Side-chain changes in a nanobody against a RidA family protein

The target was a RidA family protein: MSGVRQISSGSSFEALAGYSRAVVDGDWIHVSGTTGFDYLDMSIVDDAVQQTHQCFSNISAALAQADASLDDVVRVRYLLSDASLFAQVAPIFGHYFARARPAATAMVVGLIDPRMKIEIEVTARRGASSGA

The starting nanobody, numbered sequentially along its chain, was: QVQLQESGGGLVQAGGSLRLSCAASGSTSNIAIMGWYRQAPGKLRELVAAIKNDGTTKYADSVKGRFTISRDNAKNTVYLQMNSLKAEDTAVYYCNAELRLPYSVRNYWGQGTQVTVSS

A model of the two together, with the target as the first chain:
Amino acid sequence: MSGVRQISSGSSFEALAGYSRAVVDGDWIHVSGTTGFDYLDMSIVDDAVQQTHQCFSNISAALAQADASLDDVVRVRYLLSDASLFAQVAPIFGHYFARARPAATAMVVGLIDPRMKIEIEVTARRGASSGA
Amino acid sequence: QVQLQESGGGLVQAGGSLRLSCAASGSTSNIAIMGWYRQAPGKLRELVAAIKNDGTTKYADSVKGRFTISRDNAKNTVYLQMNSLKAEDTAVYYCNAELRLPYSVRNYWGQGTQVTVSS
């Protein structure tokens, strides 16, 4: 019987800081705080809306490695660099989570890189989307 | 829907080479990223290499300098040239396509192709 398992995106920062892209524990998938960087080339655009789309792409890629999708997300935290961003990005959250409708927290916090406007953290349960 | 068909796997001596191919068919216009992952017994899938539509590539540290990802956009086909193969490269290799749709991101996987490196 195996314990928890790690998912890596191959990022050298994961090795440097000692963390995983996600941790899989049975049907539960804990995805690390996820930024608007394109993790393939570590670029980031200045626009908060585009950073939000990139966050969801990065999260989706991590979940797919554990055979899960955004529809399986049950908990989300939105970390915004500034309160004025919420009106721009909240409708995007609603579109991506139209089916999953996870428990959510939104907050304004300082983010590690000043170019970051949003960071998103999710927890998913494999099979959550099949709840009828 | 997207279907992915891998080919090119097999048994090879350590130090040898293999070239994997993955052809995408179906609704391919929204594919933003294609890539290769591998899974050894008892492990989760791990990234090997990925390529964006603009040609930007990413490699896992364990394969840099030995593996090259490329693609033919006209054929919706991605290739993985695997040189200087080692026993630890033994795994099932899966092709992945990430589709970016309005407010939806979908990932499709091939059925996998076995690569076995004998010492």

Every structure and every effect on binding described here was computed, not measured.

Round 1 tried K58W + R100Y, which was predicted to weaken binding greatly. In CDR2, K58 had packed against the target's L40, while R100 in CDR3 had hydrogen-bonded to the target's S57. With two flexible cations replaced by bulky rings, the nanobody could not be placed reliably, and the starting sequence remained the working design.

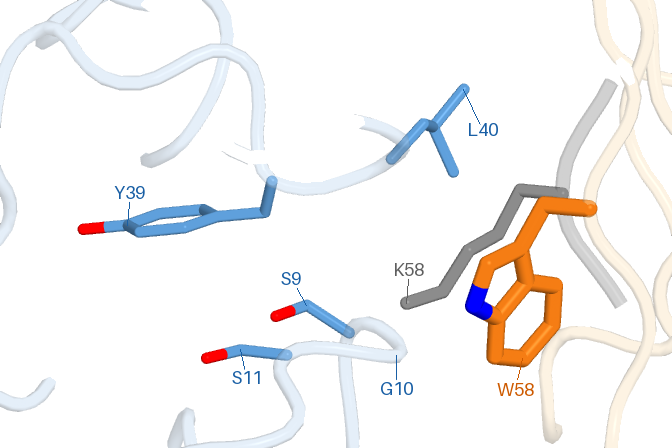
K58W is shown near target S9, Y39 and L40, with the old side chain gray, the new one orange and target residues blue. In every panel, a dashed line is a polar contact in that particular model; a bond that most other predictions lack is treated as absent in the text.

In round 2, L99D + N107H, both in CDR3, gave a large predicted gain and became the working design. Position 99 made no lasting target contact as leucine or aspartate. N107 had rested on the target's A64, whereas histidine covered S60, A61 and A64. A ring may suit this helical patch of small side chains, though neither change was tested alone.

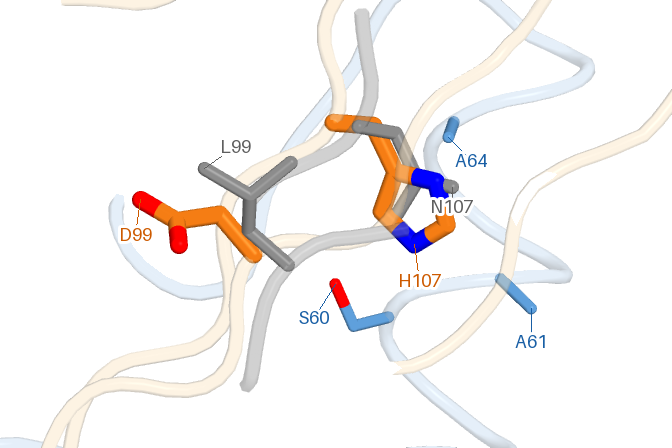
N107H and L99D are shown with target S60, A61 and A64.

Round 3 brought I33V + Y103F, which weakened predicted binding and was dropped. In CDR1, the smaller valine still packed on the target's L40. Y103 in CDR3 had lain against target H53, I92, H95 and Y96, and phenylalanine, lacking the hydroxyl, lost Y96. A new salt bridge from nanobody K52 to target D41 did not make up the difference.

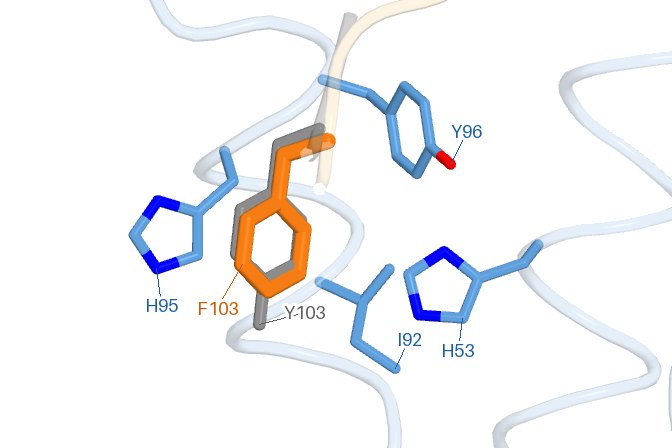
Y103F is shown with target H53, I92, H95 and Y96.

I33V + R100H, in round 4, was predicted to weaken binding and was set aside. Valine again kept the target's L40, but histidine only grazed the target's S57, where arginine had made a hydrogen bond. The shorter side chain may have lacked the reach.

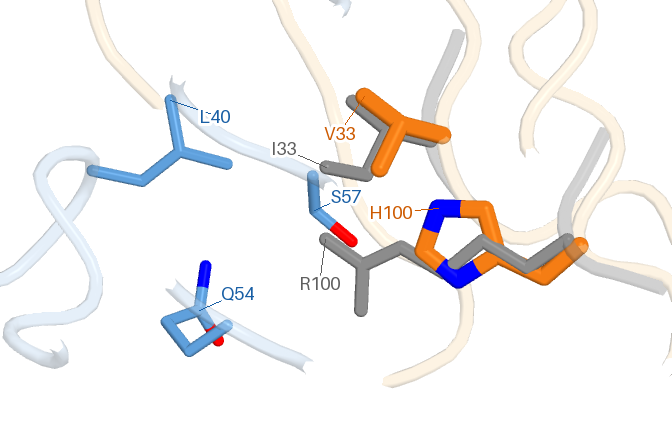
R100H and I33V are shown with target L40, Q54 and S57.

With Y103Q + H107L in round 5, predicted binding fell sharply, and neither change was kept. Glutamine exchanged tyrosine's broad packing for a backbone hydrogen bond with target H53, and leucine held target S60 and A61 but not A64. Nanobody R45 gained contact with target Q65, while R100 lost its bond to S57. Removing both rings seemed to unsettle CDR3.

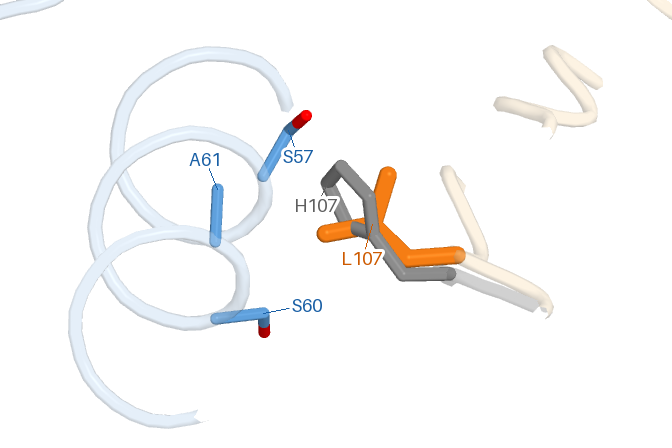
H107L is shown with target S57, S60 and A61, the old binder overlaid on the new pose.

Round 6 tested T56S + Y103R, which greatly weakened predicted binding and was discarded. T56 in CDR2 had packed on the target's D41. Serine removed a methyl group there, and arginine put a charge into tyrosine's largely aromatic site. No dependable complex emerged to show which mattered more.

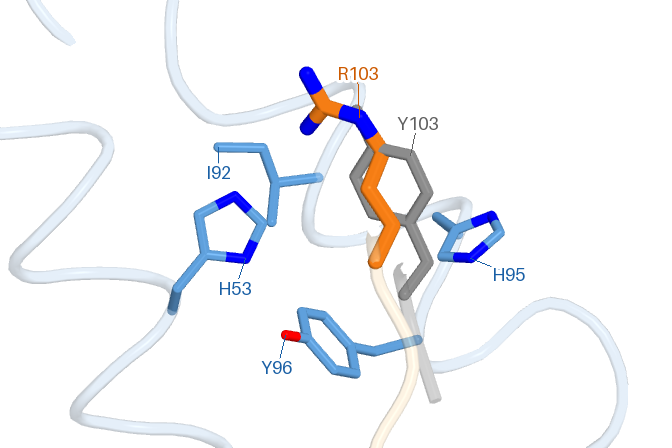
Y103R is shown with target H53, I92, H95 and Y96.

Y103F alone, in round 7, was predicted to weaken binding, so tyrosine stayed. The ring still met target H53, H95 and Y96 but lost I92, and nanobody K52 again paired with target D41. The hydroxyl apparently helped seat the ring, and its removal could have accounted for round 3 as well.

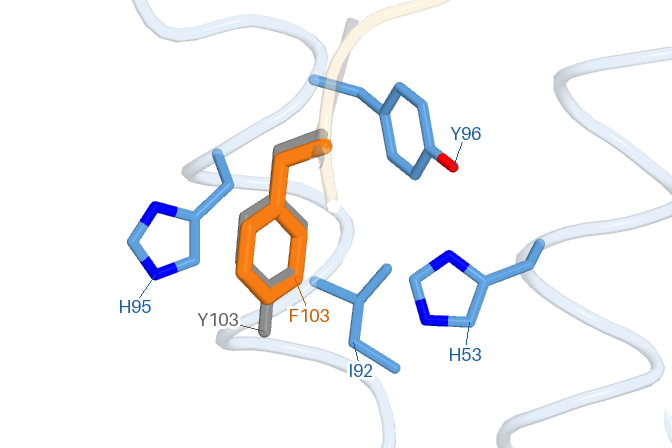
Y103F is shown among target H53, I92, H95 and Y96.

In round 8, I33L + Y103F caused a large predicted loss and was not retained. Leucine still packed on the target's L40, but phenylalanine kept only H53 and H95, and framework R45 lost its salt bridge to target D67. The loss exceeded that of Y103F alone, suggesting that the differently branched leucine added a cost.

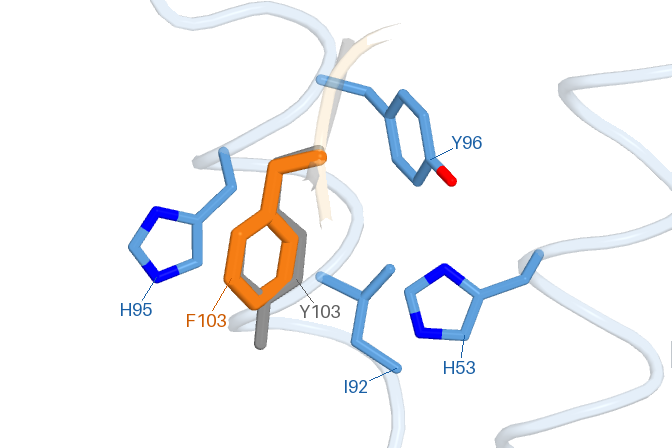
Y103F is shown beside target H53, I92, H95 and Y96.

Round 9 combined E98H + Y103F, which was predicted to weaken binding severely and was dropped. E98 in CDR3 had only brushed target S57 and A61, yet the variant found no reliable position on the target. Since Y103F alone had cost less, the glutamate probably mattered more than its light contacts implied.

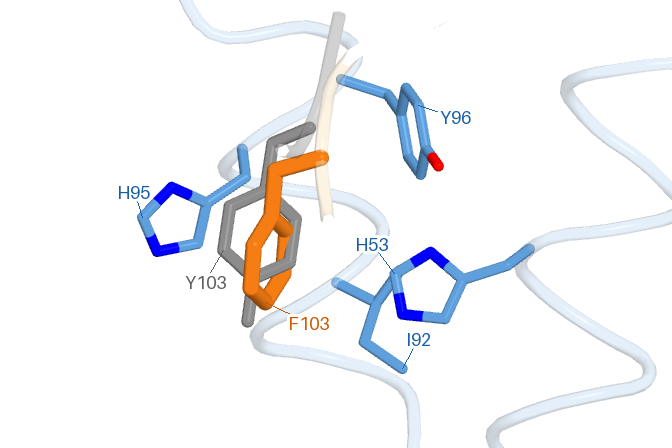
Y103F is shown next to target H53, I92, H95 and Y96.

R100N, in round 10, lowered predicted binding steeply, and arginine was retained. Asparagine made no persistent target contact, although nanobody E98 took up a hydrogen bond to target S57 and K52 bridged to D41. This single change suggested that polarity was not enough at position 100 without arginine's length or charge.

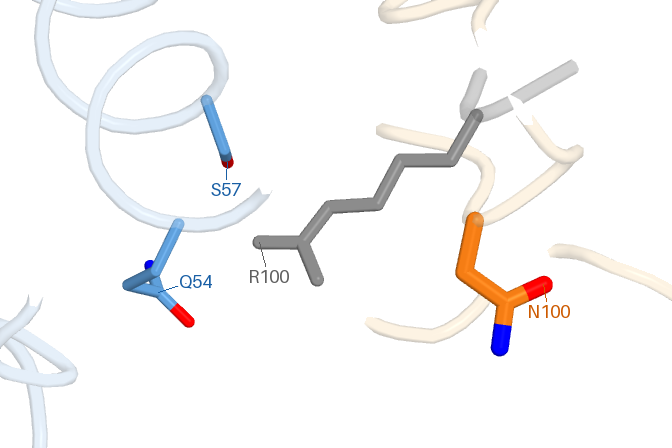
R100N is shown with target Q54 and S57.

Round 11 introduced T56I + S104E, which strengthened predicted binding and joined the working design. Isoleucine packed on the target's D41, as threonine had, with more nonpolar surface. In CDR3, S104 had skimmed target Y96, and glutamate skimmed both Y96 and the target's R99. Attraction to that arginine may have helped, but such faint contacts did not settle the cause.

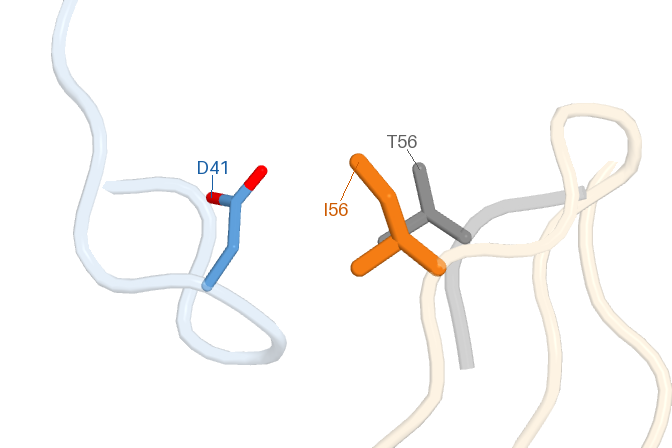
T56I is shown with target D41.

Y103H + E104W followed in round 12, weakened predicted binding and was left behind. Histidine traded tyrosine's packing for a backbone hydrogen bond with target H53, and tryptophan lay against H95. Framework L44 and R45 gained contacts with target A66 and Q65 respectively, but V105 and H107 lost target S60, and H107 also lost A64. The added ring apparently could not offset these losses.

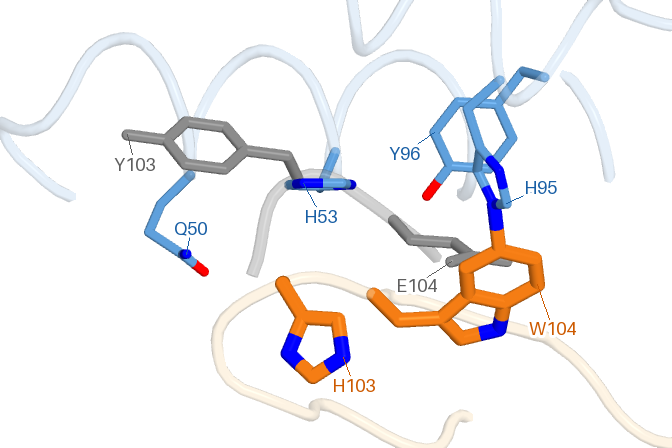
Y103H and E104W are shown with target Q50, H53, H95 and Y96, the old binder overlaid on the new pose.

In round 13, Y103I was predicted to weaken binding, leaving the working design unchanged. Isoleucine scarcely reached the target's H53, and the other contacts shifted as in round 12. A branched, nonpolar side chain seemed a poor substitute for tyrosine's long, flat ring.

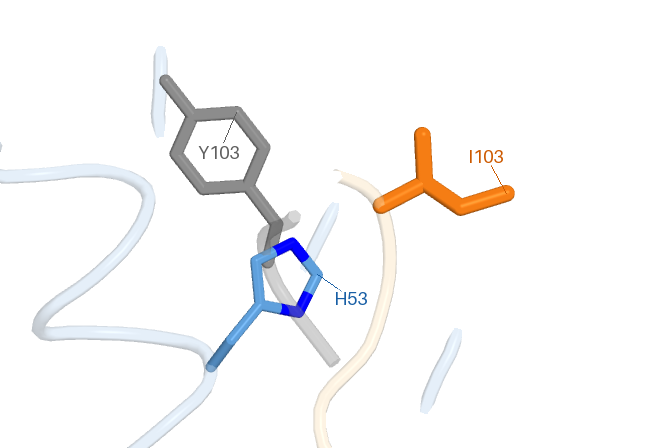
Y103I is shown with target H53, the old binder overlaid on the new pose.

Round 14 tried R100L + Y103I, which brought a large predicted loss and was rejected. By then R100 only lightly touched target Q54 and S57, yet the variant yielded no trustworthy complex. It fared worse than Y103I alone, again pointing to a need for a long, charged side chain at position 100.

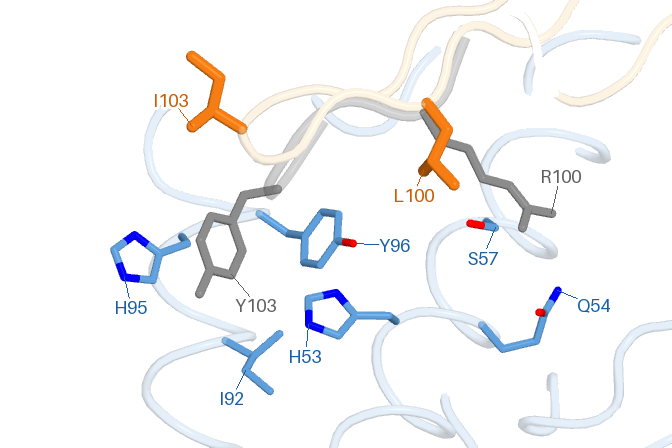
Y103I and R100L are shown with target H53, Q54, S57, I92, H95 and Y96, the variant overlaid on the earlier pose.

K58L + H107M, in round 15, was predicted to weaken binding substantially and was not adopted. K58 had packed on target L40 and hydrogen-bonded to the backbone of Y39, a bond leucine's side chain cannot make. Methionine removed the ring lying over target S60, A61 and A64. The variant's placement was too uncertain to separate the two effects.

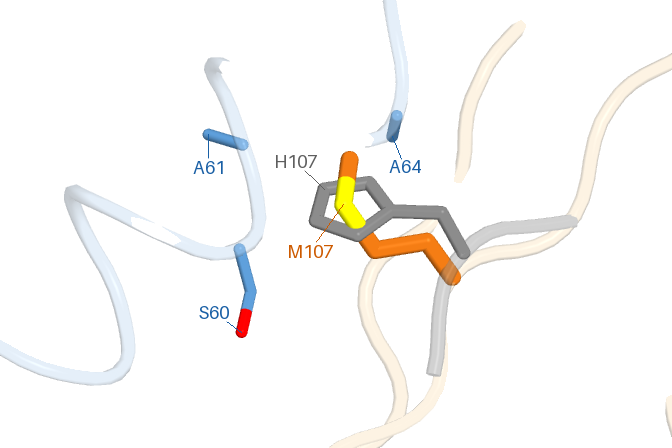
H107M is shown with target S60, A61 and A64, the variant overlaid on the earlier pose.

Round 16 tested L101G in CDR3, which strengthened predicted binding and was carried forward. Neither residue made lasting target contact. Framework L44 gained target A66, and R45 gained packing and a backbone-to-backbone hydrogen bond with Q65, while Y103 left H53, I92 and H95. The same framework gains had accompanied losses in rounds 12 and 13, so they were not a sufficient explanation. Glycine's flexibility may have let the loop settle differently.

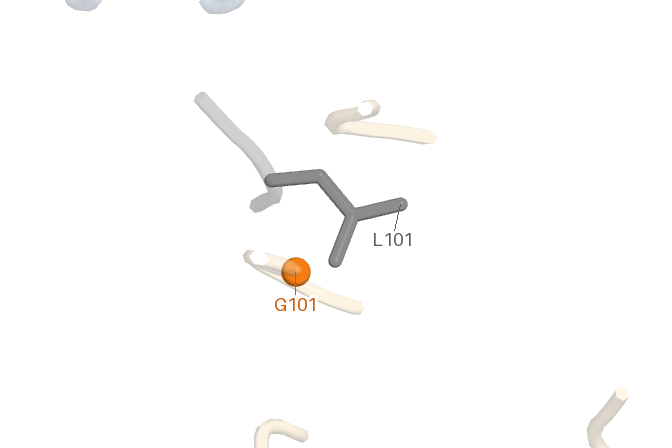
L101G is shown with the old binder overlaid on the new pose and no target residue close enough to draw.

With A50Y + H107N in round 17, predicted binding weakened greatly, and the working design stood. A50 in CDR2 had just grazed target L40, so tyrosine may have crowded that spot. H107 had by then been packing on target S57 and A61 and hydrogen-bonding to the side chain and backbone of S57. Without a credible complex, neither change could be singled out.

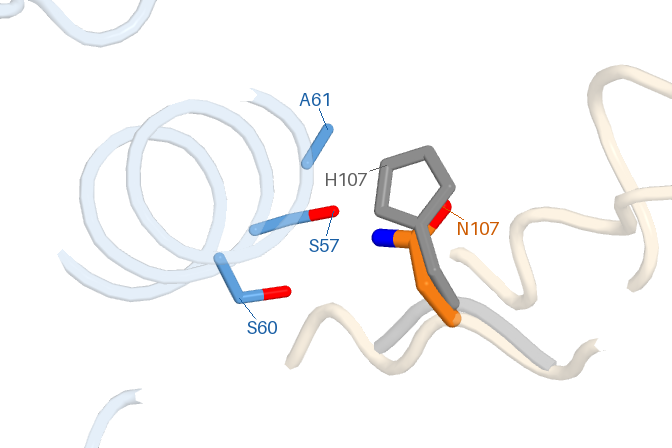
H107N is shown with target S57, S60 and A61, the variant overlaid on the earlier pose.

The best design carried T56I + L99D + L101G + S104E + N107H. It had a confidently modelled interface and was predicted to bind far more strongly than the start: QVQLQESGGGLVQAGGSLRLSCAASGSTSNIAIMGWYRQAPGKLRELVAAIKNDGITKYADSVKGRFTISRDNAKNTVYLQMNSLKAEDTAVYYCNAEDRGPYEVRHYWGQGTQVTVSS

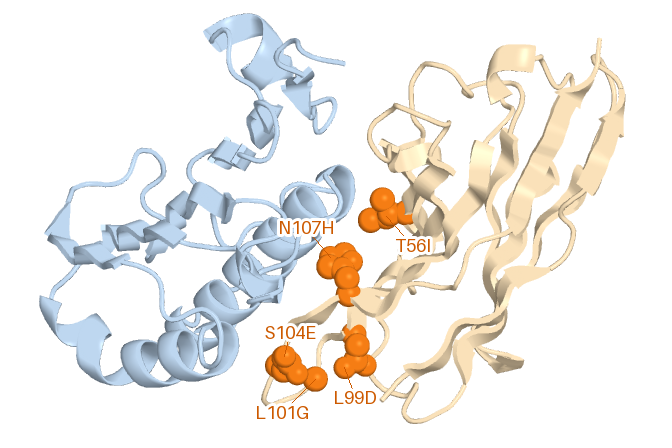
The final complex is shown with the target pale blue, the binder pale orange and the side chains that differ from the start as orange spheres.

Against the target's helices, the predictions favored a CDR3 rich in polar side chains. Histidine at 107 lay on target S57 and A61, E98 hydrogen-bonded to Q54 and S57, and a long arginine at 100 reached Q54 and D38. Glutamate at 104 met target H95 and Y96, and V105 packed on H53 and S57. Glycine was preferred to leucine at 101. Tyrosine outperformed every replacement at 103, although all were tried before L101G loosened its contacts.

At the target's acidic loop, the favored arrangement had nanobody K52 pairing with D38 and D41, and I33, I56 and K58 packing around L40. The framework also carried contacts, with nonpolar L44 on target R5, I7, V24 and A66, Y37 and R45 on Q65, Q39 and R45 bonded to D67, and W109 on A64. The predictions argued against shortening or neutralizing R100 and against replacing Y103. They also disfavored changing I33, A50, K58, E98 or H107, though those positions were altered only in pairs.